Biochemist: How do you cover exposed leucines, isoleucines and valines while accommodating the charged side chains around them? That is the problem at this largely helical site on a HEAT repeat protein from Echinostomatoidea.

The target, possibly a single domain, is: MSGEAVELFPTLDLLCAPKKLNREKGEERLRETTLTQHDLTFLCKWIADKLEGLSNWEEIYGGLMAANIMLQKVNDEQLNELNLIPELEARVLECHDNYEYRVRIAAGQLMGIMCHRRGLPMFKKFLPSVIHGVLDNLERSPDAPVTETESALRELIIAKVCL

The starting minibinder, with 91 residues, is: DNDEFKELVKEVRKEFKKKFKKRYKKLDKKAKNGKGSKRVKRIKKKLNKYQKVVEKLFDVLEVVLDPDDEDSEFKEDLIDDLLDDFDDDDD

Modelled complex:
């Protein structure tokens, strides 16, 4: 019936895996997969489920990376037919405040691609949280790597704000 | 639209400067009281790097928001310079 959605599950499981190497394999496989409209609709729902409720950090990470890759793959007409970006806006800000630094890095990367796809209005929504969060992230884990704060700020810099 | 965004940028820049000053002062107090001075020094170095990058970002945003300048290569060069500074080492 819907064999494409069933075929996605092994890749989606890899995205949520505890080992980094497996998560990277899942990301590569998803980038290489041709996604039908049915697959896109399924992924939007799957992402929403992973980003809400009591998901563990690996599942939240998988949802963020799936959203990122999906936004890289879809054209503007497909994106306009999906409700992905409006559903992500509040969730990505919540994820950027997560206690797990890998989730914060993934959220920053997702913010960047969202800004790339929507331009200045999206950048306006994220700028205060990211800039003020630089200091909050360092206070949260003073000895932790600063890659999580650098990642979000870097992705905002890369985003096309000149549109 | 641009005027509203310019006001947002100014407010965010002002709030960042205030929070940065408060955090930096708090770290100076910790350095005098405790002896985790290597860690405090490292964190202060990272804070100074971030302050530079964030101030450069605001400078770039002022250029990008200027309606008179549509030279996209100049704007891309400014962004590339900022990213190079951001990617530079931790000494």
């Amino acid at each position: 019936m819907s064999g494409e959605a069933v075929e996605l599950f092994p890749t989606l499981d890899l995205l949520c895996a505890p080992k980094k190497l497996n998560r990277e394999k899942g990301e590569e496989r998803l980038r290489e997969t041709t996604l039908t409209q049915h697959d896109l609709t399924f992924l939007c729902k799957w992402i929403a489920d992973k980003l809400e409720g009591l998901s563990n950090w690996e599942e939240i990470y998988g949802g963020l990376m799936a959203a990122n890759i999906m936004l890289q793959k879809v054209n503007d007409e497909q994106l306009n037919e999906l409700n992905l970006i409006p559903e992500l806006e509040a969730r990505v800000l919540e994820c950027h405040d997560n206690y797990e630094y890998r989730v914060r890095i993934a959220a920053g990367q997702l913010m960047g691609i969202m800004c790339h796809r929507r331009g200045l209005p999206m950048f306006k929504k994220f700028l205060p949280s990211v800039i003020h969060g630089v200091l909050d992230n360092l206070e949260r884990s003073p000895d932790a790597p600063v890659t999580e704060t650098e990642s979000a700020l870097r992705e905002l810099i890369i985003a096309k704000v000149c549109l | 639209d641009n005027d509203e965004f310019k006001e947002l940028v100014k407010e965010v820049r002002k709030e960042f400067k205030k929070k940065f000053k408060k955090r930096y002062k708090k770290l100076d107090k910790k350095a005098k009281n405790g002896k985790g001075s290597k860690r405090v020094k490292r964190i202060k170095k990272k804070l100074n790097k971030y302050q530079k990058v964030v101030e450069k970002l605001f400078d770039v945003l002022e250029v990008v928001l200027d309606p008179d300048d549509e030279d996209s290569e100049f704007k891309e060069d400014l962004i590339d310079d900022l990213l190079d500074d951001f990617d530079d080492d931790d000494d």

Structural biologist: Three binder helices share that job. Every structure and binding change we discuss is a computational prediction, not an experimental observation. Each round mutates the template, meaning the best design so far, and is judged against it.

Biochemist: What does Val53→Ile + Asp87→Glu do to the binder?

Structural biologist: It is predicted to be neutral, so the template stands. On helix 2, Val53 only grazes the target's Leu153 and Ile157, and isoleucine just grazes Leu153. On helix 3, Glu87 loses the salt bridge that aspartate makes with target Arg154, suggesting that this pair is dispensable.

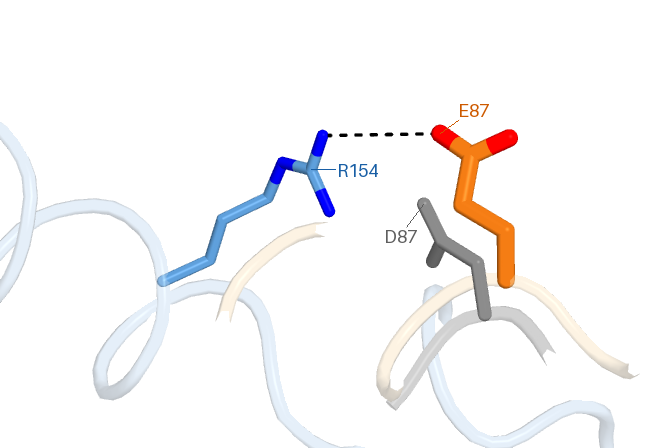
Asp87→Glu beside target Arg154, with the old side chain gray, the new one orange and target residues blue. Throughout, dashed lines are the polar contacts of just the one model drawn; the text counts only contacts that most of the models share.

Biochemist: And Val54→Ile + Asp87→Tyr?

Structural biologist: Affinity is expected to stay about level, and neither mutation is kept. Ile54, on helix 2, extends valine's contact with target Ile131 to Val134 and Leu153. Tyr87 replaces the salt bridge with a hydrogen bond to Arg154 and lies against it and Thr147. The added contacts bring no net gain.

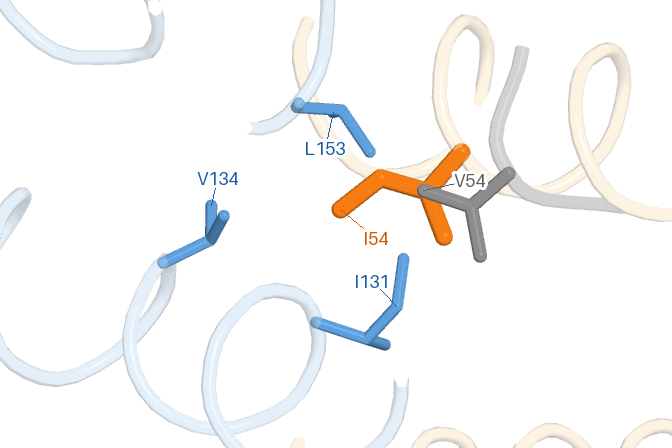
Val54→Ile with target Ile131, Val134 and Leu153.

Biochemist: What about Arg39→Tyr + Phe58→Ser, both on helix 2?

Structural biologist: That is a poorer predicted binder, and it is dropped. Tyr39 gives up a salt bridge to target Asp143 and merely brushes Pro142. Phe58 rests on target Ile131, whereas small, polar serine makes no steady contact, and binder Val54 loses Ile131 too. Uncovering that hydrophobic surface is a plausible cause, but this round cannot separate the mutations.

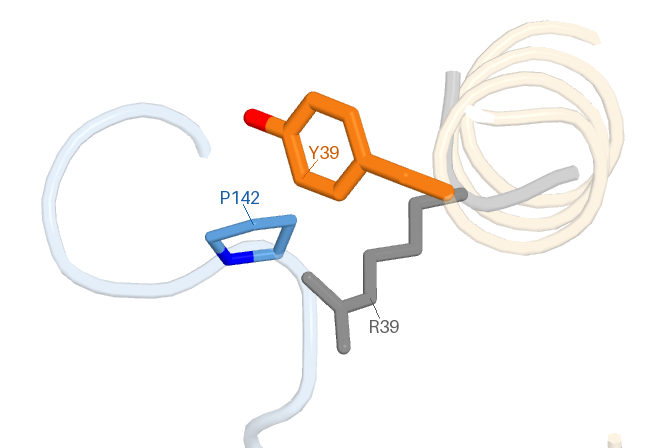
Arg39→Tyr near target Pro142.

Biochemist: How does Arg23→Asp + Asp87→Glu fare?

Structural biologist: It is predicted to be strongly deleterious and is discarded. No reliable pose emerges, so I can only reason from the template. There Arg23, on helix 1, lies against target Leu135 and forms salt bridges with Asp136 and Glu139. Aspartate would bring a negative charge toward those acids. Since Glu87 is tolerated in the first round, I suspect the charge reversal.

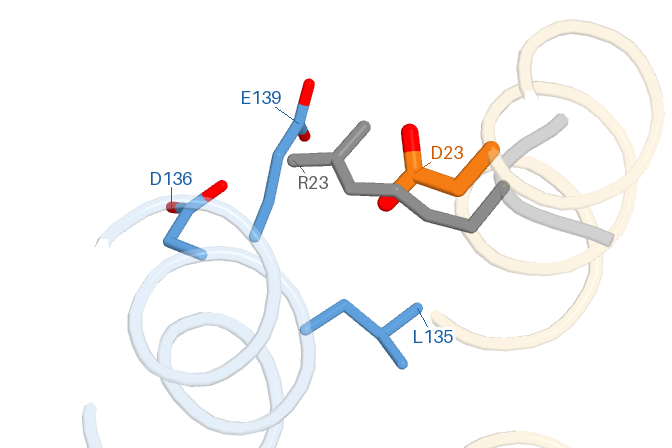
Arg23→Asp with target Leu135, Asp136 and Glu139.

Biochemist: Suppose we take Arg39→Lys alone.

Structural biologist: The prediction is neutral, leaving the template unchanged. Lysine sits against target Pro142 without the Asp143 salt bridge, while binder Leu57 picks up target Leu153. That bridge seems unnecessary, at least with a positive charge retained, which adds to my suspicion of Phe58→Ser earlier.

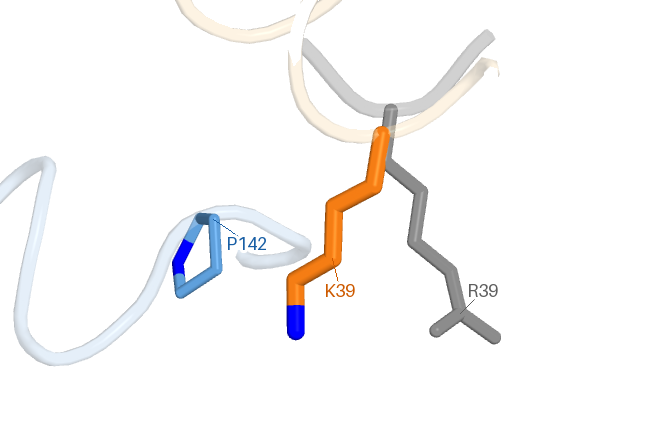
Arg39→Lys beside target Pro142.

Biochemist: What happens with Phe5→Leu, near the start of helix 1?

Structural biologist: It is expected to enhance affinity greatly, and it becomes the template. Phenylalanine contacts target Leu120, Phe123 and Lys124; leucine contacts Lys124 and Leu127, and the binder shifts. Its Leu8 moves from Lys124 onto Pro128 and Ile131, its Val12 trades Pro128 for His132, and its Glu4 loses a salt bridge to Lys124. I infer that the smaller, still hydrophobic side chain lets the helix settle more favorably.

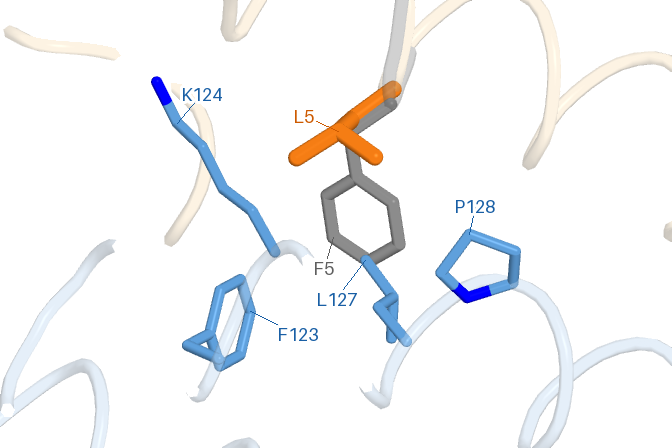
Phe5→Leu with target Phe123, Lys124, Leu127 and Pro128.

Biochemist: With Leu5 in place, what of Phe16→Leu + Pro67→Ile?

Structural biologist: The pair is predicted to be beneficial, and both join the template. On helix 1, Leu16 keeps phenylalanine's contacts with target Val134 and Leu135 but lets go of Leu138. In a binder loop, Ile67 skims target Lys160, where proline has no steady contact. Elsewhere, binder Phe58 gains Leu153, Lys75 gains Val161 and Leu82 gains Ile157, while Lys46 loses Ala144. Better seating of helices 2 and 3 may explain it, though neither mutation can take the credit alone.

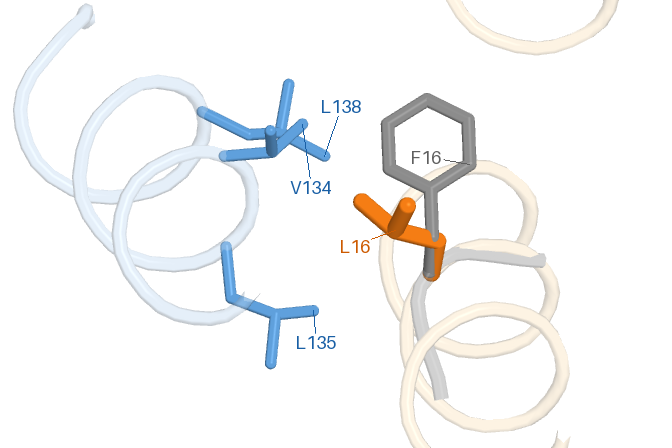
Phe16→Leu with target Val134, Leu135 and Leu138.

Biochemist: How about Arg23→Lys + Lys26→Arg, on helix 1?

Structural biologist: Predicted binding is essentially unchanged, so we keep the template. In the current pose, Arg23 donates hydrogen bonds to the target backbone at Leu138, Ser141 and Asp143. Lysine retains the Ser141 bond and leans on Leu138, which binder Lys19 also reaches. Position 26 has no steady contact either way. A long, positive side chain seems sufficient at 23.

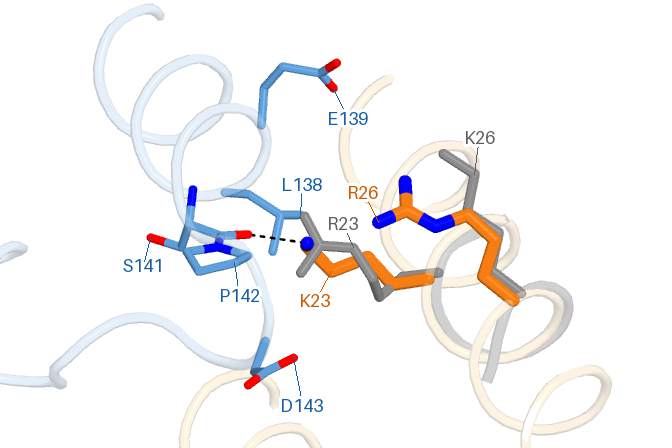
Arg23→Lys + Lys26→Arg near target Leu138, Glu139 and the Ser141 to Asp143 loop.

Biochemist: And Leu16→Asp + Ile43→Val?

Structural biologist: That is expected to reduce affinity, and it is set aside. Asp16 only brushes target Ile131 and Val134, where leucine sits firmly on Val134 and Leu135. On helix 2, the shorter Val43 loses isoleucine's contact with target Asp143. Helix 1 rearranges too: Val12 and Glu15 leave Leu135, while Phe20 gains it. Putting a carboxylate against hydrophobic surface is probably costly, although Val43 may contribute.

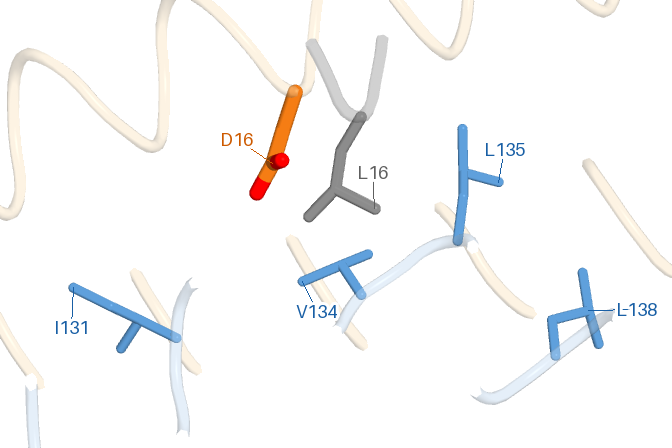
Leu16→Asp with target Ile131, Val134, Leu135 and Leu138.

Biochemist: What does Leu57→Phe do on helix 2?

Structural biologist: It is neither superior nor inferior by the score, and leucine stays. The ring keeps target Leu153, Arg154 and Ile157 and adds Glu150, but binder Phe86 loses Thr147. Leucine apparently covers this patch adequately.

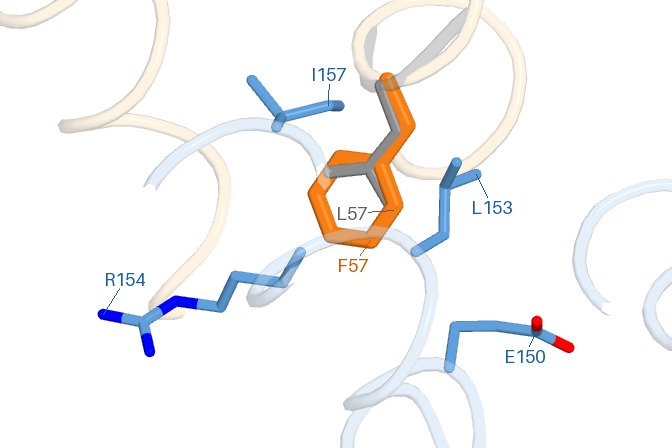
Leu57→Phe with target Glu150, Leu153, Arg154 and Ile157.

Biochemist: And Val64→Ala, farther along that helix?

Structural biologist: It is predicted to be neutral and is not adopted. Valine nestles against target Lys160 and Val161; alanine gives up that packing, and a backbone hydrogen bond to Lys160 appears. Either that compensates or the packing matters little.

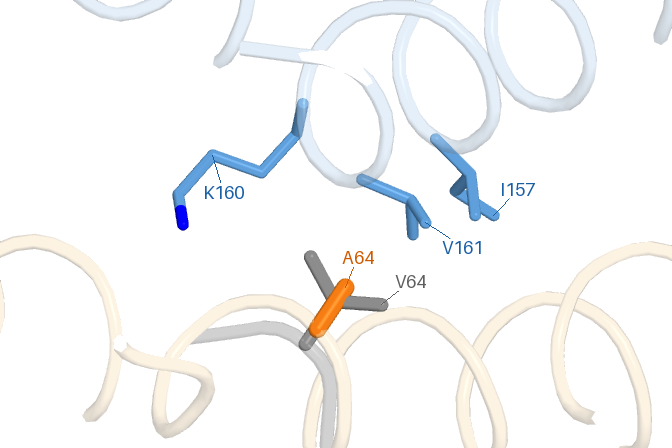
Val64→Ala with target Ile157, Lys160 and Val161.

Biochemist: What comes of Lys26→Arg + Leu83→Phe?

Structural biologist: It is a comparable predicted binder, so the template holds. Arg26, like lysine, finds no steady partner. On helix 3, Phe83 keeps leucine's contact with target Arg154 and reaches Ile158. Meanwhile binder Tyr50 gains a hydrogen bond to Asn137, and Leu82 loses Ile157.

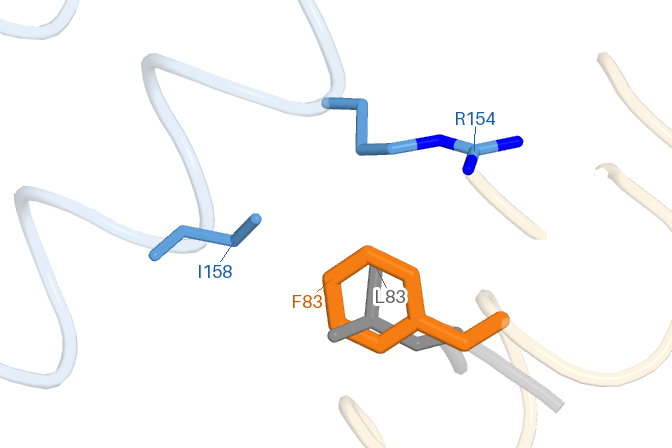
Leu83→Phe with target Arg154 and Ile158, in the variant also carrying Lys26→Arg.

Biochemist: And Leu83→Phe by itself?

Structural biologist: Again the predicted effect is neutral, and Leu83 remains. The ring still adds Ile158 to the Arg154 contact, so Arg26 does not seem to be masking a benefit. The contacts don't explain why the extra packing earns nothing.

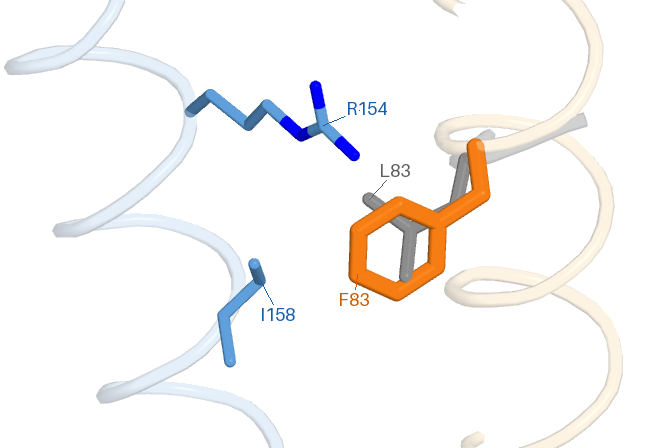
Leu83→Phe alone, with target Arg154 and Ile158.

Biochemist: What about Lys19→Arg + Lys26→Arg?

Structural biologist: No real change in affinity is expected, and both lysines stay. At 19, on helix 1, either residue lies across target Leu135 and forms a salt bridge with Glu139, though arginine loses the packing against Glu139. Both offer a hydrocarbon stem with a positive tip, which probably makes them interchangeable. Position 26 still has no steady contact.

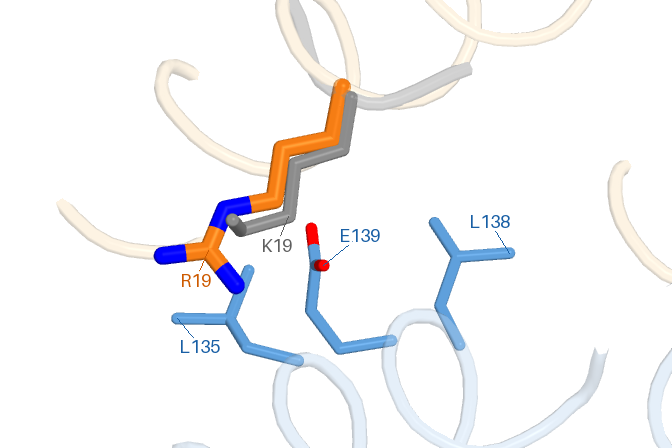
Lys19→Arg with target Leu135, Leu138 and Glu139.

Biochemist: And Asn48→Asp, on helix 2?

Structural biologist: That is predicted to be neutral and is not carried forward. Neither side chain steadily touches the target, so the added charge presumably just faces solvent.

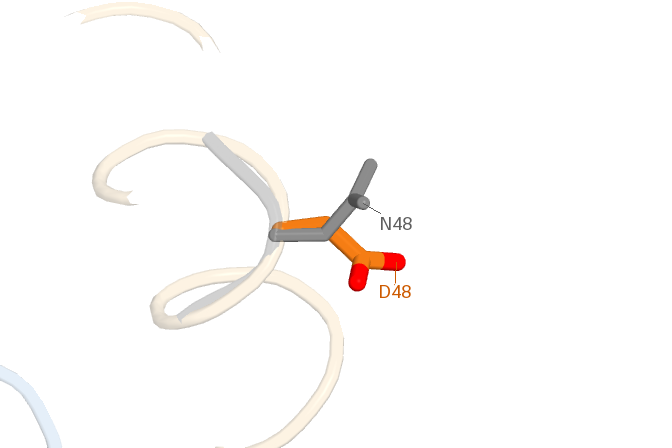
Asn48→Asp, with no target residue close enough to be drawn.

Biochemist: Which design comes out best overall?

Structural biologist: The one carrying Phe5→Leu + Phe16→Leu + Pro67→Ile. It is a far better predicted binder than the start, with a confidently modelled interface.

Its sequence is: DNDELKELVKEVRKELKKKFKKRYKKLDKKAKNGKGSKRVKRIKKKLNKYQKVVEKLFDVLEVVLDIDDEDSEFKEDLIDDLLDDFDDDDD

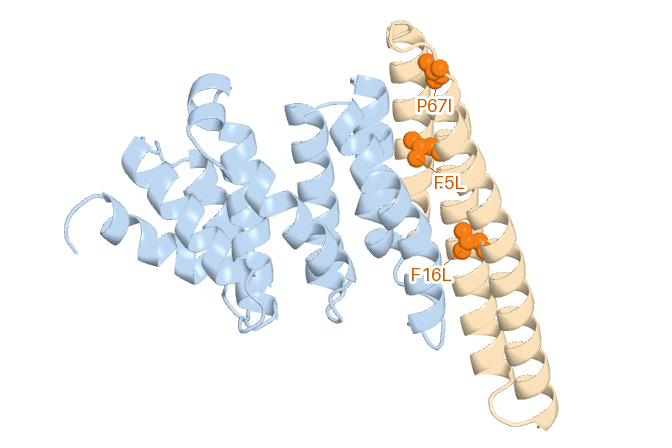
The final complex, with the target pale blue, the binder pale orange and side chains that differ from the start as orange spheres.

Biochemist: So what does this target want from a binder?

Structural biologist: The predictions favor a hydrophobic face that fits without excess bulk. On helix 1, binder Leu5, Leu8, Val12 and Leu16 cover the target from Leu127 to Leu135. Leucine over phenylalanine at 5 is the clearest preference; at 16, leucine helps only as part of a tested pair. On helix 2, Val54, Leu57, Phe58 and Leu61 together cover target Ile131, Val134, Leu153 and Ile157, with Tyr50 hydrogen bonding to Glu150. Helix 3 adds Ile79, Leu82, Leu83 and Phe86 along the Thr147 to Val161 stretch. Several of these positions are never mutated, so their roles rest on modelled contacts alone.

At the rim, the predictions favor lysine or arginine at binder positions 19 and 23, facing target Glu139 and the nearby backbone. They argue against an acid at 23 or 16 and serine at 58, although each is seen only alongside another mutation. Extra bulk at 53, 54, 57 or 83 brings no predicted gain, so how the helices sit appears to matter more than how many residues they touch.